The target is a MafI family immunity protein from Actinomycetes.

Target sequence: MEPDYFMWVAAELRELASRLRGRLSDSAERLVEEYVSVNELGLALESLVDALAEAEQPVSADERATMLALANPMGLQDEVTRALAFCPLP

Starting antibody Fv, with heavy (HC) and light (LC) chains each numbered sequentially: VH: QVQLVESGGGVVQPGRSLRLSCAASGFTFSSSFMHWVRQTTGKGLEWVAIISSDGDDTYYADSVKGRLTISRDNSKNTLYLQMNSLRVEDTALYYCARTPLLLTPSRDEKAIWGQGTMVTVSS VL: DIQMTQSPSTLSASVGDRVTITCRASQSVYELLAWYQQKPGKAPNLLIYKASTLESGVPSRFSGSGSGTEFTLTISSLQPDDFATYYCQQFFSSFTFGQGTRVEIK

Backbone model:
Amino acid sequence: MEPDYFMWVAAELRELASRLRGRLSDSAERLVEEYVSVNELGLALESLVDALAEAEQPVSADERATMLALANPMGLQDEVTRALAFCPLP
Amino acid sequence: QVQLVESGGGVVQPGRSLRLSCAASGFTFSSSFMHWVRQTTGKGLEWVAIISSDGDDTYYADSVKGRLTISRDNSKNTLYLQMNSLRVEDTALYYCARTPLLLTPSRDEKAIWGQGTMVTVSS
Amino acid sequence: DIQMTQSPSTLSASVGDRVTITCRASQSVYELLAWYQQKPGKAPNLLIYKASTLESGVPSRFSGSGSGTEFTLTISSLQPDDFATYYCQQFFSSFTFGQGTRVEIK
């Protein structure tokens, strides 16, 4: 299958979720993975950042840059920015 | 300073191999999708390959599939292009590039291109 | 692969002219299109991404419009620094470039 832009966005979201695996509850990890598997990439990203914010998990500058880059094609820049305000730097 | 520097180009005979490198600095290489793009006077810019930030996903232009392989080493901030079974039509200036559309924050990140490394395939 | 066709291939213009370059995709690429400027001996320089978003530091005389299969790059008043070759690139699939448009001094 020839990859398109959304398949590349999904690949980056999976990589990000993998790097964050230990910072999410098991149920949050499953929900994010389920959304990615059905190509609901906006819901996956929102669920991911909301879980991090609720748990006040540390998020590095590089991880924030990745989350904001992923938010742009989904129109979620404001939502991600607001969630990340609850996350400390490591 | 944000920078990409290609190296490894040269003159080779058809059927031979060459490995290009691209050294990255000044930005978070491990969070960036990377591309190889080549340029000739006759065909202009031609996209060659893309690699995801962790290196697990790659895709190639039809003209190079099976002969060229993109890879990366994030611990060394380096992108590679292994070029096998080279043909005369692979003669080009090869650029590495980061694109802003997949991993760029909305405000401060730019597309980054190197200055290119020349590959000449001739007998 | 998605074919990208630019027109014109070459354009002669004078300083102060309004210049329009078009790019046509063989299928919809949504708004996933970029415009680049390239001067001899230099790497391409991004002008516009997502069809109409100006890259930081790019002069406001440059603008982009379009979606789907039809896109335009406009230079409202051509300056001496704008004599260059311009490329479109789609980012939807296979990342193909147009063949380029060379803007020359008349």
């Amino acid at each position: 299958m020839e990859p398109d832009y959304f398949m590349w966005v999904a690949a980056e979201l999976r990589e990000l979720a993998s790097r964050l695996r230990g910072r999410l509850s098991d149920s949050a990890e499953r929900l994010v993975e389920e959304y990615v598997s059905v190509n609901e990439l906006g819901l996956a990203l929102e669920s991911l950042v909301d879980a991090l914010a609720e748990a006040e998990q540390p998020v590095s500058a590089d991880e924030r840059a990745t989350m904001l880059a992923l938010a742009n094609p989904m129109g979620l820049q404001d939502e991600v920015t607001r969630a990340l305000a609850f996350c400390p730097l490591p | 300073q944000v920078q990409l520097v290609e190296s490894g180009g040269g003159v080779v005979q058809p059927g031979r191999s060459l490995r290009l490198s691209c050294a990255a600095s000044g930005f978070t290489f491990s969070s960036s999708f990377m591309h190889w793009v080549r340029q000739t006077t006759g065909k202009g810019l031609e996209w060659v390959a893309i690699i995801s930030s962790d290196g697990d996903d790659t895709y190639y232009a039809d003209s190079v599939k099976g002969r060229l392989t993109i890879s990366r080493d994030n611990s060394k901030n380096t992108l590679y292009l292994q070029m096998n079974s080279l043909r005369v039509e692979d003669t080009a200036l090869y650029y590495c590039a980061r694109t802003p559309l997949l991993l760029t924050p909305s405000r401060d990140e730019k597309a980054i291109w190197g200055q290119g490394t020349m590959v000449t395939v001739s007998s | 692969d998605i074919q990208m066709t630019q027109s014109p291939s070459t354009l002669s213009a004078s300083v102060g002219d309004r210049v329009t370059i078009t790019c046509r995709a063989s299928q919809s690429v949504y708004e996933l299109l970029a415009w680049y400027q390239q001067k001899p001996g230099k790497a391409p320089n991004l002008l516009i991404y997502k069809a109409s978003t100006l890259e930081s530091g790019v002069p406001s005389r440059f603008s982009g419009s379009g979606s789907g299969t039809e896109f335009t790059l406009t230079i409202s008043s051509l300056q001496p620094d704008d004599f260059a070759t311009y490329y479109c690139q789609q980012f939807f699939s296979s990342f193909t470039f147009g063949q380029g448009t060379r803007v020359e001094i008349k």

All structures and binding effects described here are predicted by computation, and none is measured.

## Round 1: LC 92

Swapping LC phenylalanine 92 to tyrosine leaves predicted binding about level. In CDR-L3, the phenylalanine lies against the target's Asp4 and Phe6, and its backbone hydrogen-bonds to that of target Tyr5. Tyrosine adds a hydrogen bond to Asp4 but loses Phe6, apparently an even trade. The starting design remains the reference.

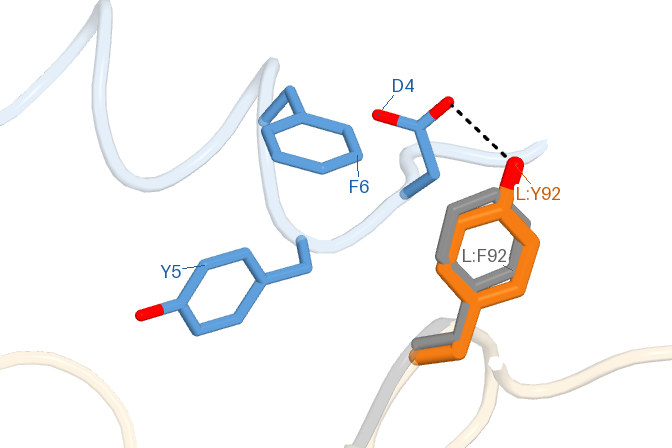
LC phenylalanine 92 to tyrosine beside target Asp4, Tyr5 and Phe6, with the old side chain gray, the new orange and the target blue. Throughout, dashed lines are the polar contacts of just the one model drawn; the discussion ignores those that don't recur across predictions.

## Round 2: LC 50

With LC lysine 50 to histidine, the modelled interface is essentially unchanged. This CDR-L2 lysine only grazes target Asn72 and Pro73, and histidine makes no lasting contact, so there is probably little to lose.

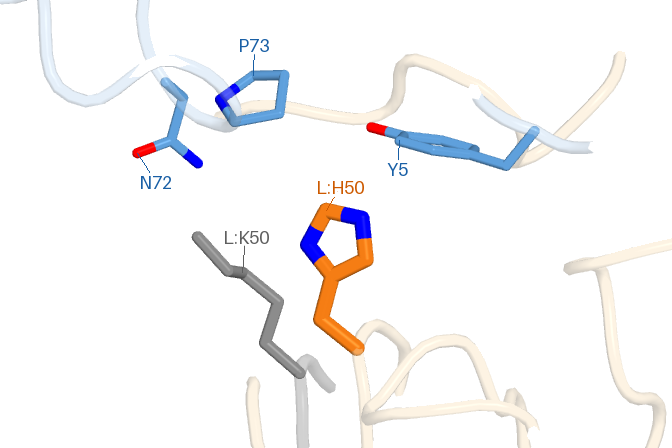
LC lysine 50 to histidine near target Asn72 and Pro73.

## Round 3: HC 28, 53, 54 and LC 92

HC threonine 28 to asparagine, serine 53 to tyrosine and aspartate 54 to asparagine, with LC phenylalanine 92 to arginine, give a comparable predicted binder. LC Arg92 forms a salt bridge with target Asp4, and HC Asn54 removes a negative charge beside target Glu15. However, HC 28 loses its hydrogen bond to target Asp62, and HC 53 trades one with Glu12 for one with Glu15. Gains and losses may cancel.

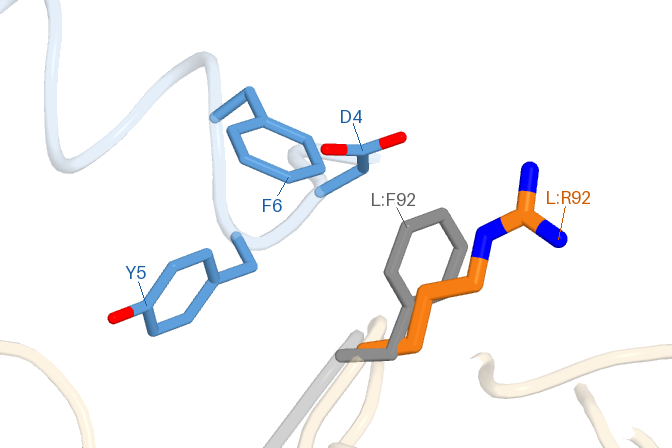
LC phenylalanine 92 to arginine beside target Asp4, Tyr5 and Phe6.

## Round 4: HC 50

HC isoleucine 50 to glutamine makes a much poorer predicted binder. The CDR-H2 isoleucine rests against target Trp8, whereas the variant has no reliable pose. The indole ring likely needs a hydrophobic neighbour here, which a polar amide cannot supply.

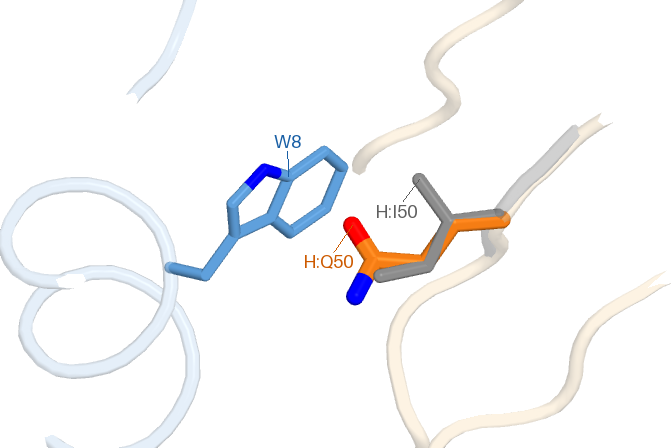
HC isoleucine 50 to glutamine, overlaid on the reference pose at target Trp8.

## Round 5: HC 103

HC leucine 103 to phenylalanine makes no appreciable difference to predicted binding. Both side chains lie against target Glu12, so this CDR-H3 position seems to accept a ring without profiting from it.

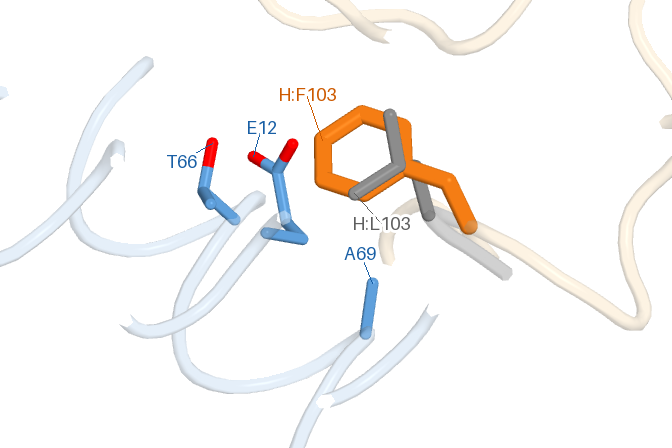
HC leucine 103 to phenylalanine near target Glu12, Thr66 and Ala69.

## Round 6: HC 59 and 103

The modelled interface deteriorates with HC tyrosine 59 to tryptophan and leucine 103 to tyrosine. HC Tyr59, in CDR-H2, spans target Glu2, Pro3 and Trp8, and a larger ring may not fit there. The variant's placement is uncertain, and the two swaps cannot be separated.

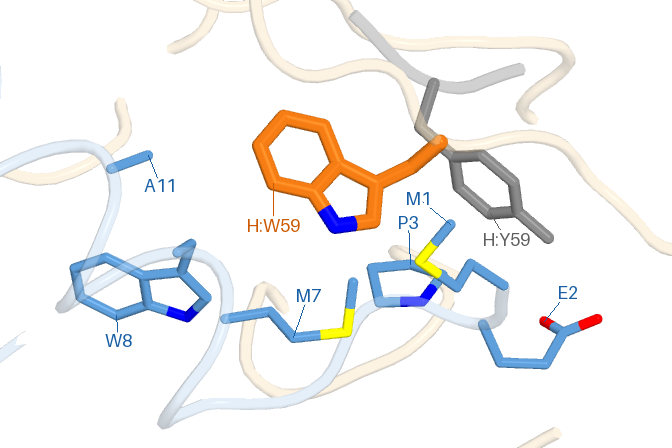
HC tyrosine 59 to tryptophan near target Glu2, Pro3 and Trp8.

## Round 7: HC 59 and 103

HC tyrosine 59 to methionine and leucine 103 to tryptophan yield a far poorer predicted binder, with no dependable pose. Flexible methionine may be a poor substitute for the flat ring against target Pro3 and Trp8, or tryptophan may crowd the surface near Glu12.

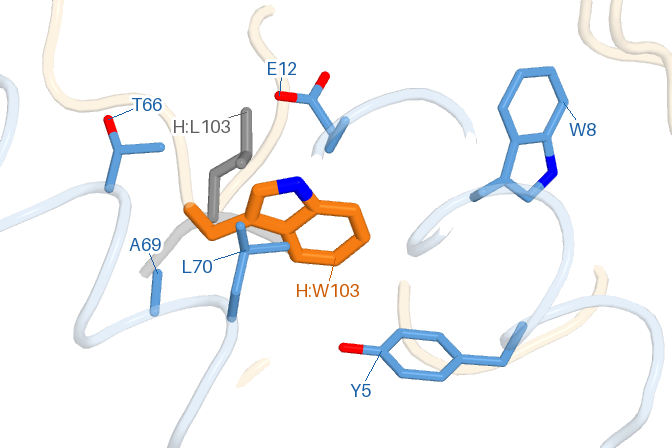
HC leucine 103 to tryptophan near target Trp8, Glu12 and Ala69.

## Round 8: HC 59 and 101

Combining HC tyrosine 59 to leucine with leucine 101 to tyrosine gives a poorer predicted binder. Its pose is unresolved, leaving the fate of HC 101's backbone hydrogen bond to target Tyr5 unknown. Every variant lacking HC Tyr59 has fallen behind, which suggests that it matters, although each carries a second swap.

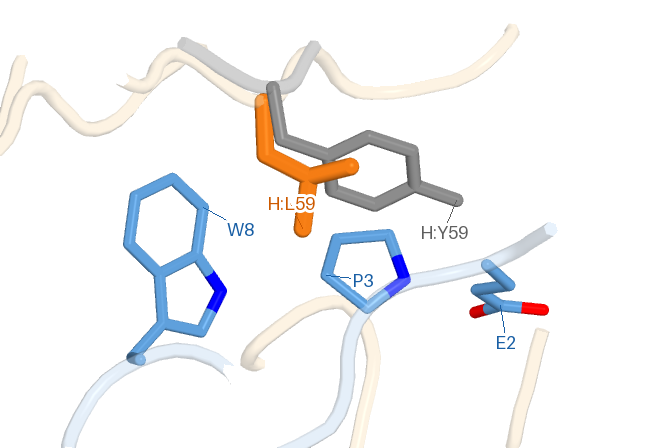
HC tyrosine 59 to leucine, overlaid on the reference pose at target Glu2, Pro3 and Trp8.

## Round 9: HC 33, 99, 101 and LC 92

With HC phenylalanine 33 to leucine, threonine 99 to aspartate and leucine 101 to valine, plus LC phenylalanine 92 to tryptophan, the modelled interface improves greatly. All four swaps enter the reference.

The new contacts converge on target Tyr5. HC Thr99 had no stable partner, but Asp99 hydrogen-bonds to Tyr5, as a carboxylate readily does with a phenolic hydroxyl. HC Leu33, in CDR-H1, reaches Tyr5 while keeping target Trp8 and Glu12, and HC Val101 exchanges a backbone bond to Tyr5 for packing. LC Trp92 preserves the phenylalanine's contacts. Enclosing Tyr5 plausibly explains the gain, though no single swap can be credited.

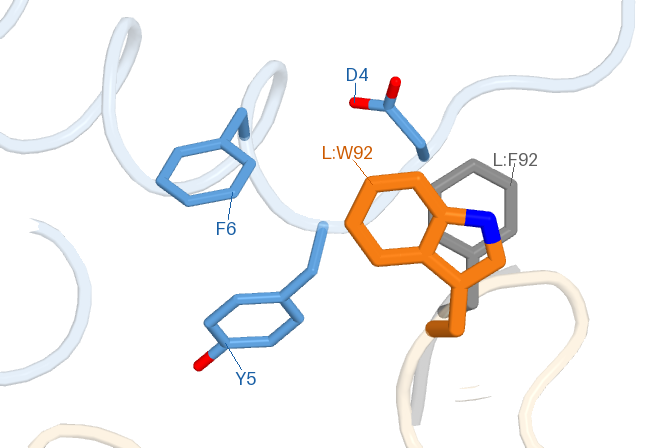
LC phenylalanine 92 to tryptophan beside target Asp4, Tyr5 and Phe6.

## Round 10: HC 102 and 107

HC leucine 102 to proline and arginine 107 to serine make the modelled interface deteriorate sharply. The leucine fills a largely hydrophobic patch formed by target Tyr5, Ala69, Leu70 and Pro73, while proline reaches only Asn72 and Pro73. HC 107 loses target Ala65, and HC Leu33 and Asp99 lose Tyr5. Proline's constrained backbone may reshape CDR-H3.

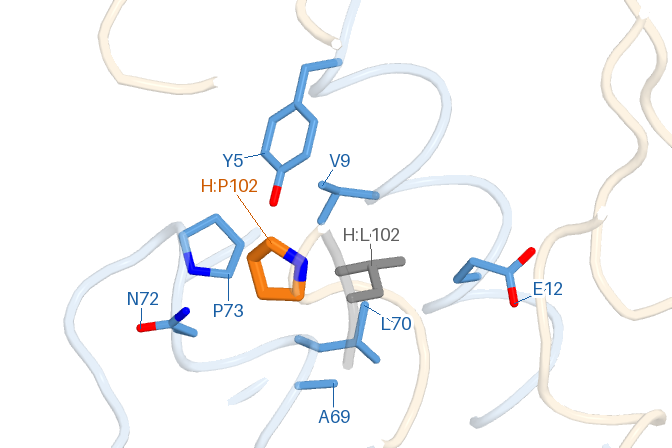
HC leucine 102 to proline near target Tyr5, Ala69, Leu70 and Pro73.

## Round 11: HC 54 and 102

HC aspartate 54 to serine and leucine 102 to isoleucine produce a much better predicted binder, which becomes the reference. Serine removes the like charge beside target Glu15. Isoleucine keeps the leucine's patch, adds target Val9 and makes a backbone hydrogen bond to Tyr5. Less repulsion and a closer fit could both contribute, though removing the same charge among the swaps of round 3 brought no net gain.

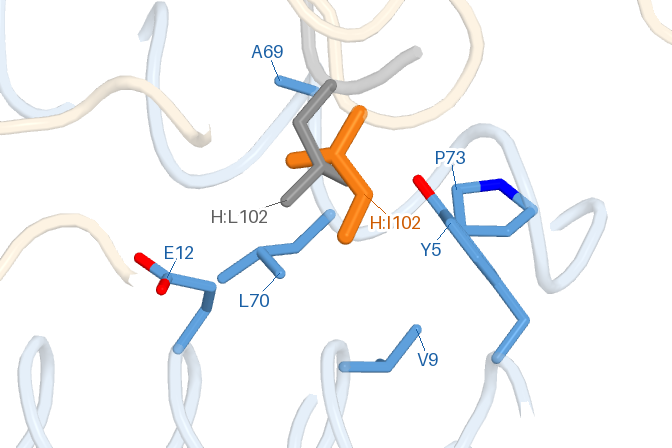
HC leucine 102 to isoleucine among target Tyr5, Val9, Ala69, Leu70 and Pro73.

## Round 12: HC 57, 99, 102 and LC 92

After HC aspartate 57 to phenylalanine, aspartate 99 to threonine and isoleucine 102 to leucine, with LC tryptophan 92 to tyrosine, the design is a far poorer predicted binder. The pose moves. HC Thr99 lets go of target Tyr5, HC Leu102 packs only against Val9 and Leu70, and LC Tyr92 loses Phe6. HC Phe57 adds target Ala11 to its Trp8 contact, evidently too little to compensate.

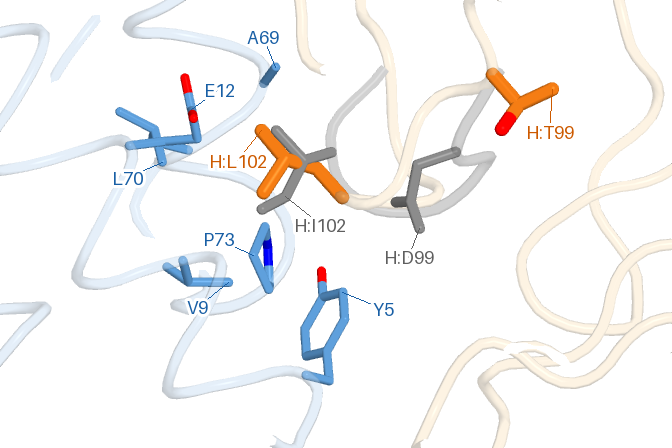
HC isoleucine 102 to leucine and aspartate 99 to threonine near target Tyr5, Val9 and Leu70.

## Round 13: HC 58, 101, 103 and LC 91

HC threonine 58 to isoleucine, valine 101 to tyrosine and leucine 103 to valine, with LC phenylalanine 91 to tryptophan, cause the modelled interface to deteriorate markedly. The swapped residues keep similar contacts, which explain little. Elsewhere, CDR-H1 loses hydrogen bonds to target Arg19 and Asp62, and HC Asp56 approaches the like-charged Glu15. Larger rings beside target Tyr5 may displace the neighbouring loops.

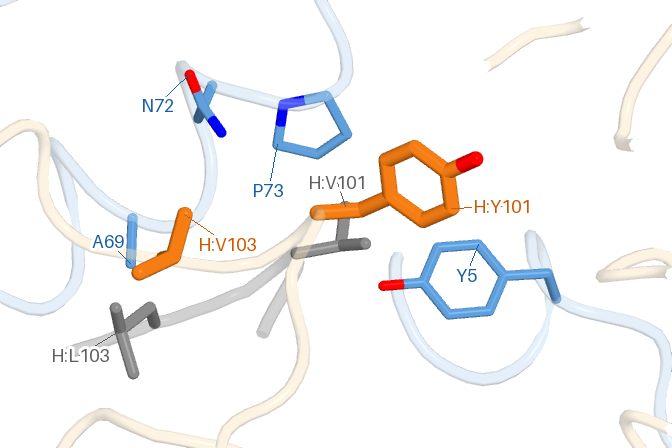
HC valine 101 to tyrosine and leucine 103 to valine near target Tyr5, Ala69, Asn72 and Pro73.

## Round 14: HC 31, 57 and LC 94, 95

A much poorer predicted binder results from HC serine 31 to aspartate and aspartate 57 to glutamate, with LC serine 94 to arginine and phenylalanine 95 to leucine. No trustworthy pose emerges. In the reference, the serines hydrogen-bond to target Arg19 and Thr66 (HC 31) and Glu2 (LC 94), while HC 57 meets Trp8 and LC 95 meets Tyr5. Charges that look complementary may not fit where small hydroxyls do, but any of the swaps could be responsible.

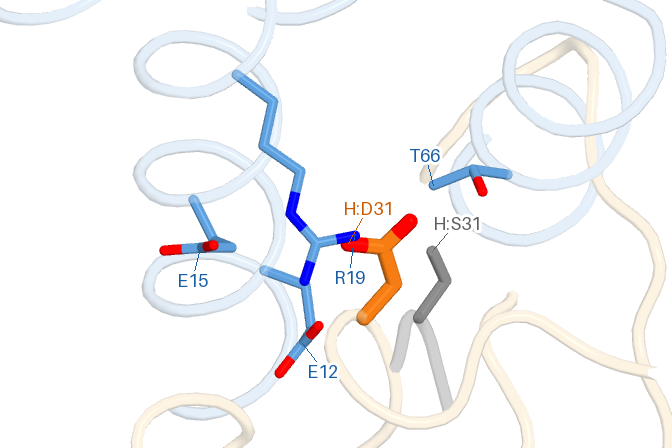
HC serine 31 to aspartate, overlaid on the reference pose near target Arg19 and Thr66.

## Round 15: HC 99 and LC 91

HC aspartate 99 to methionine and LC phenylalanine 91 to lysine make a far poorer predicted binder that cannot be placed with confidence. Both original residues contact target Tyr5. Methionine cannot match the carboxylate's hydrogen bond, and lysine puts a charge where a ring packed, so both probably unsettle this site.

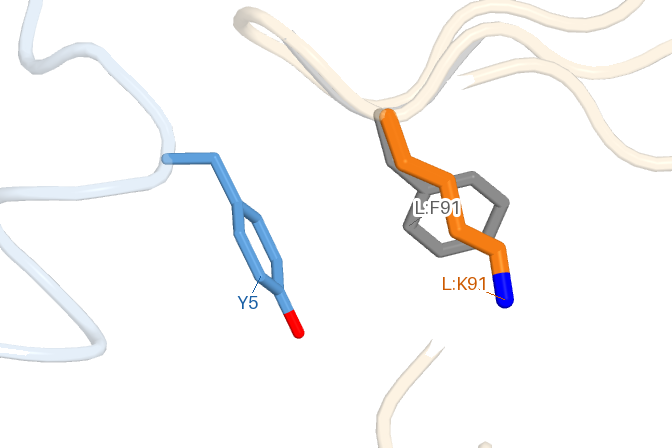
LC phenylalanine 91 to lysine, overlaid on the reference pose at target Tyr5.

## Round 16: HC 103

With HC leucine 103 to tyrosine, the modelled interface improves, and the swap joins the reference. The leucine only brushes target Ala69, and tyrosine brushes Ala69 and Asn72, which hardly explains the gain. HC Ile102 now also reaches target Glu12, hinting at an indirect effect on the loop. Round 6 included this same swap, so its setback may reflect HC Trp59 or the earlier background.

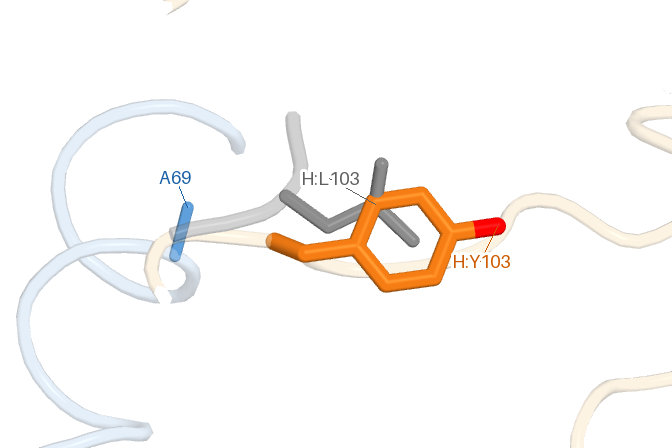
HC leucine 103 to tyrosine near target Ala69.

## Round 17: HC 103 and 104

HC tyrosine 103 to leucine and threonine 104 to phenylalanine give a poorer predicted binder. The leucine packs against target Glu12, Ala69 and Leu70, but phenylalanine loosens the threonine's contact with Ala69. Hydrogen bonds from CDR-H1 to target Arg19 and from HC Asp99 to Tyr5 disappear. Undoing round 16 could itself account for the decline, so the phenylalanine's share is unclear.

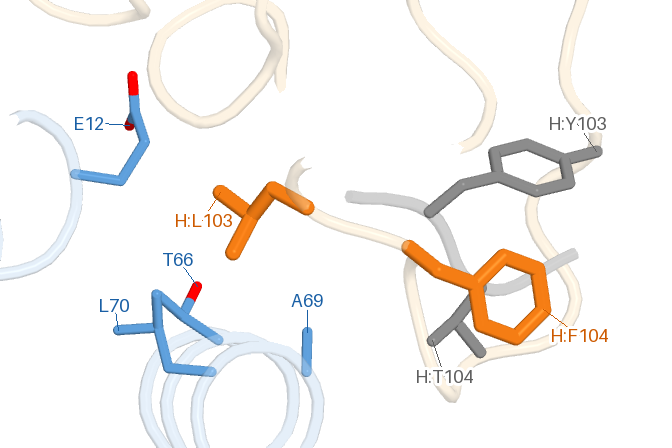
HC tyrosine 103 to leucine and threonine 104 to phenylalanine, with the reference overlaid on the new pose near target Glu12, Ala69 and Leu70.

## The resulting design

The best design comes from round 16. It is a much better predicted binder than the start and has a confidently modelled interface. It carries HC Leu33, Ser54, Asp99, Val101, Ile102 and Tyr103, with LC Trp92.

Final sequence: VH: QVQLVESGGGVVQPGRSLRLSCAASGFTFSSSLMHWVRQTTGKGLEWVAIISSSGDDTYYADSVKGRLTISRDNSKNTLYLQMNSLRVEDTALYYCARDPVIYTPSRDEKAIWGQGTMVTVSS VL: DIQMTQSPSTLSASVGDRVTITCRASQSVYELLAWYQQKPGKAPNLLIYKASTLESGVPSRFSGSGSGTEFTLTISSLQPDDFATYYCQQFWSSFTFGQGTRVEIK

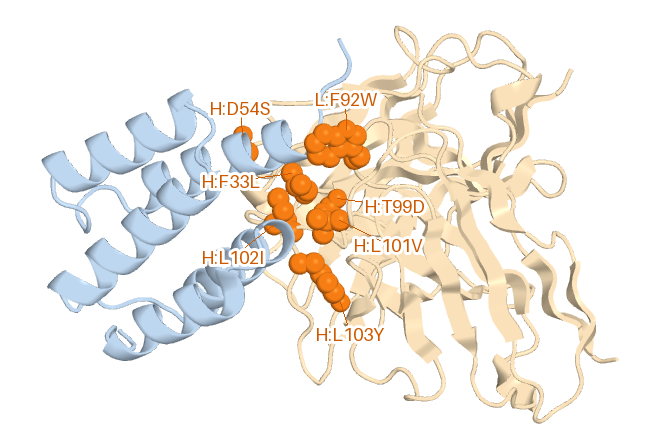
The final complex, with the target pale blue, the binder pale orange and the side chains that differ from the start as orange spheres.

## What this target wants

The predictions favor enclosing target Tyr5, with a hydrogen-bonding carboxylate at HC 99 and compact, branched hydrophobic residues at HC 101 and 102. HC Ile102 also covers target Val9, Ala69, Leu70 and Pro73. From the light chain, Phe95 lies against Tyr5 and Trp92 bonds to its backbone, although LC 92 tolerates several side chains. Target Trp8 is best served by hydrophobic HC Leu33 and Ile50 and aromatic HC Tyr59.

At the rim, the predictions favor small hydroxyl residues: HC Thr28 toward target Asp62, HC Ser31 toward Arg19 and Thr66, HC Ser53 toward Glu12, HC Ser54 beside Glu15, and LC Ser93 toward Glu2. Tyrosine is preferred to leucine at HC 103 in the final loop.

The clearest swap to avoid is a polar amide at HC 50. With less certainty, since these come from combined swaps, the predictions disfavor replacing HC Tyr59 or Asp99, proline at HC 102, bulky rings at HC 101, lysine at LC 91 and negative charge near target Glu15.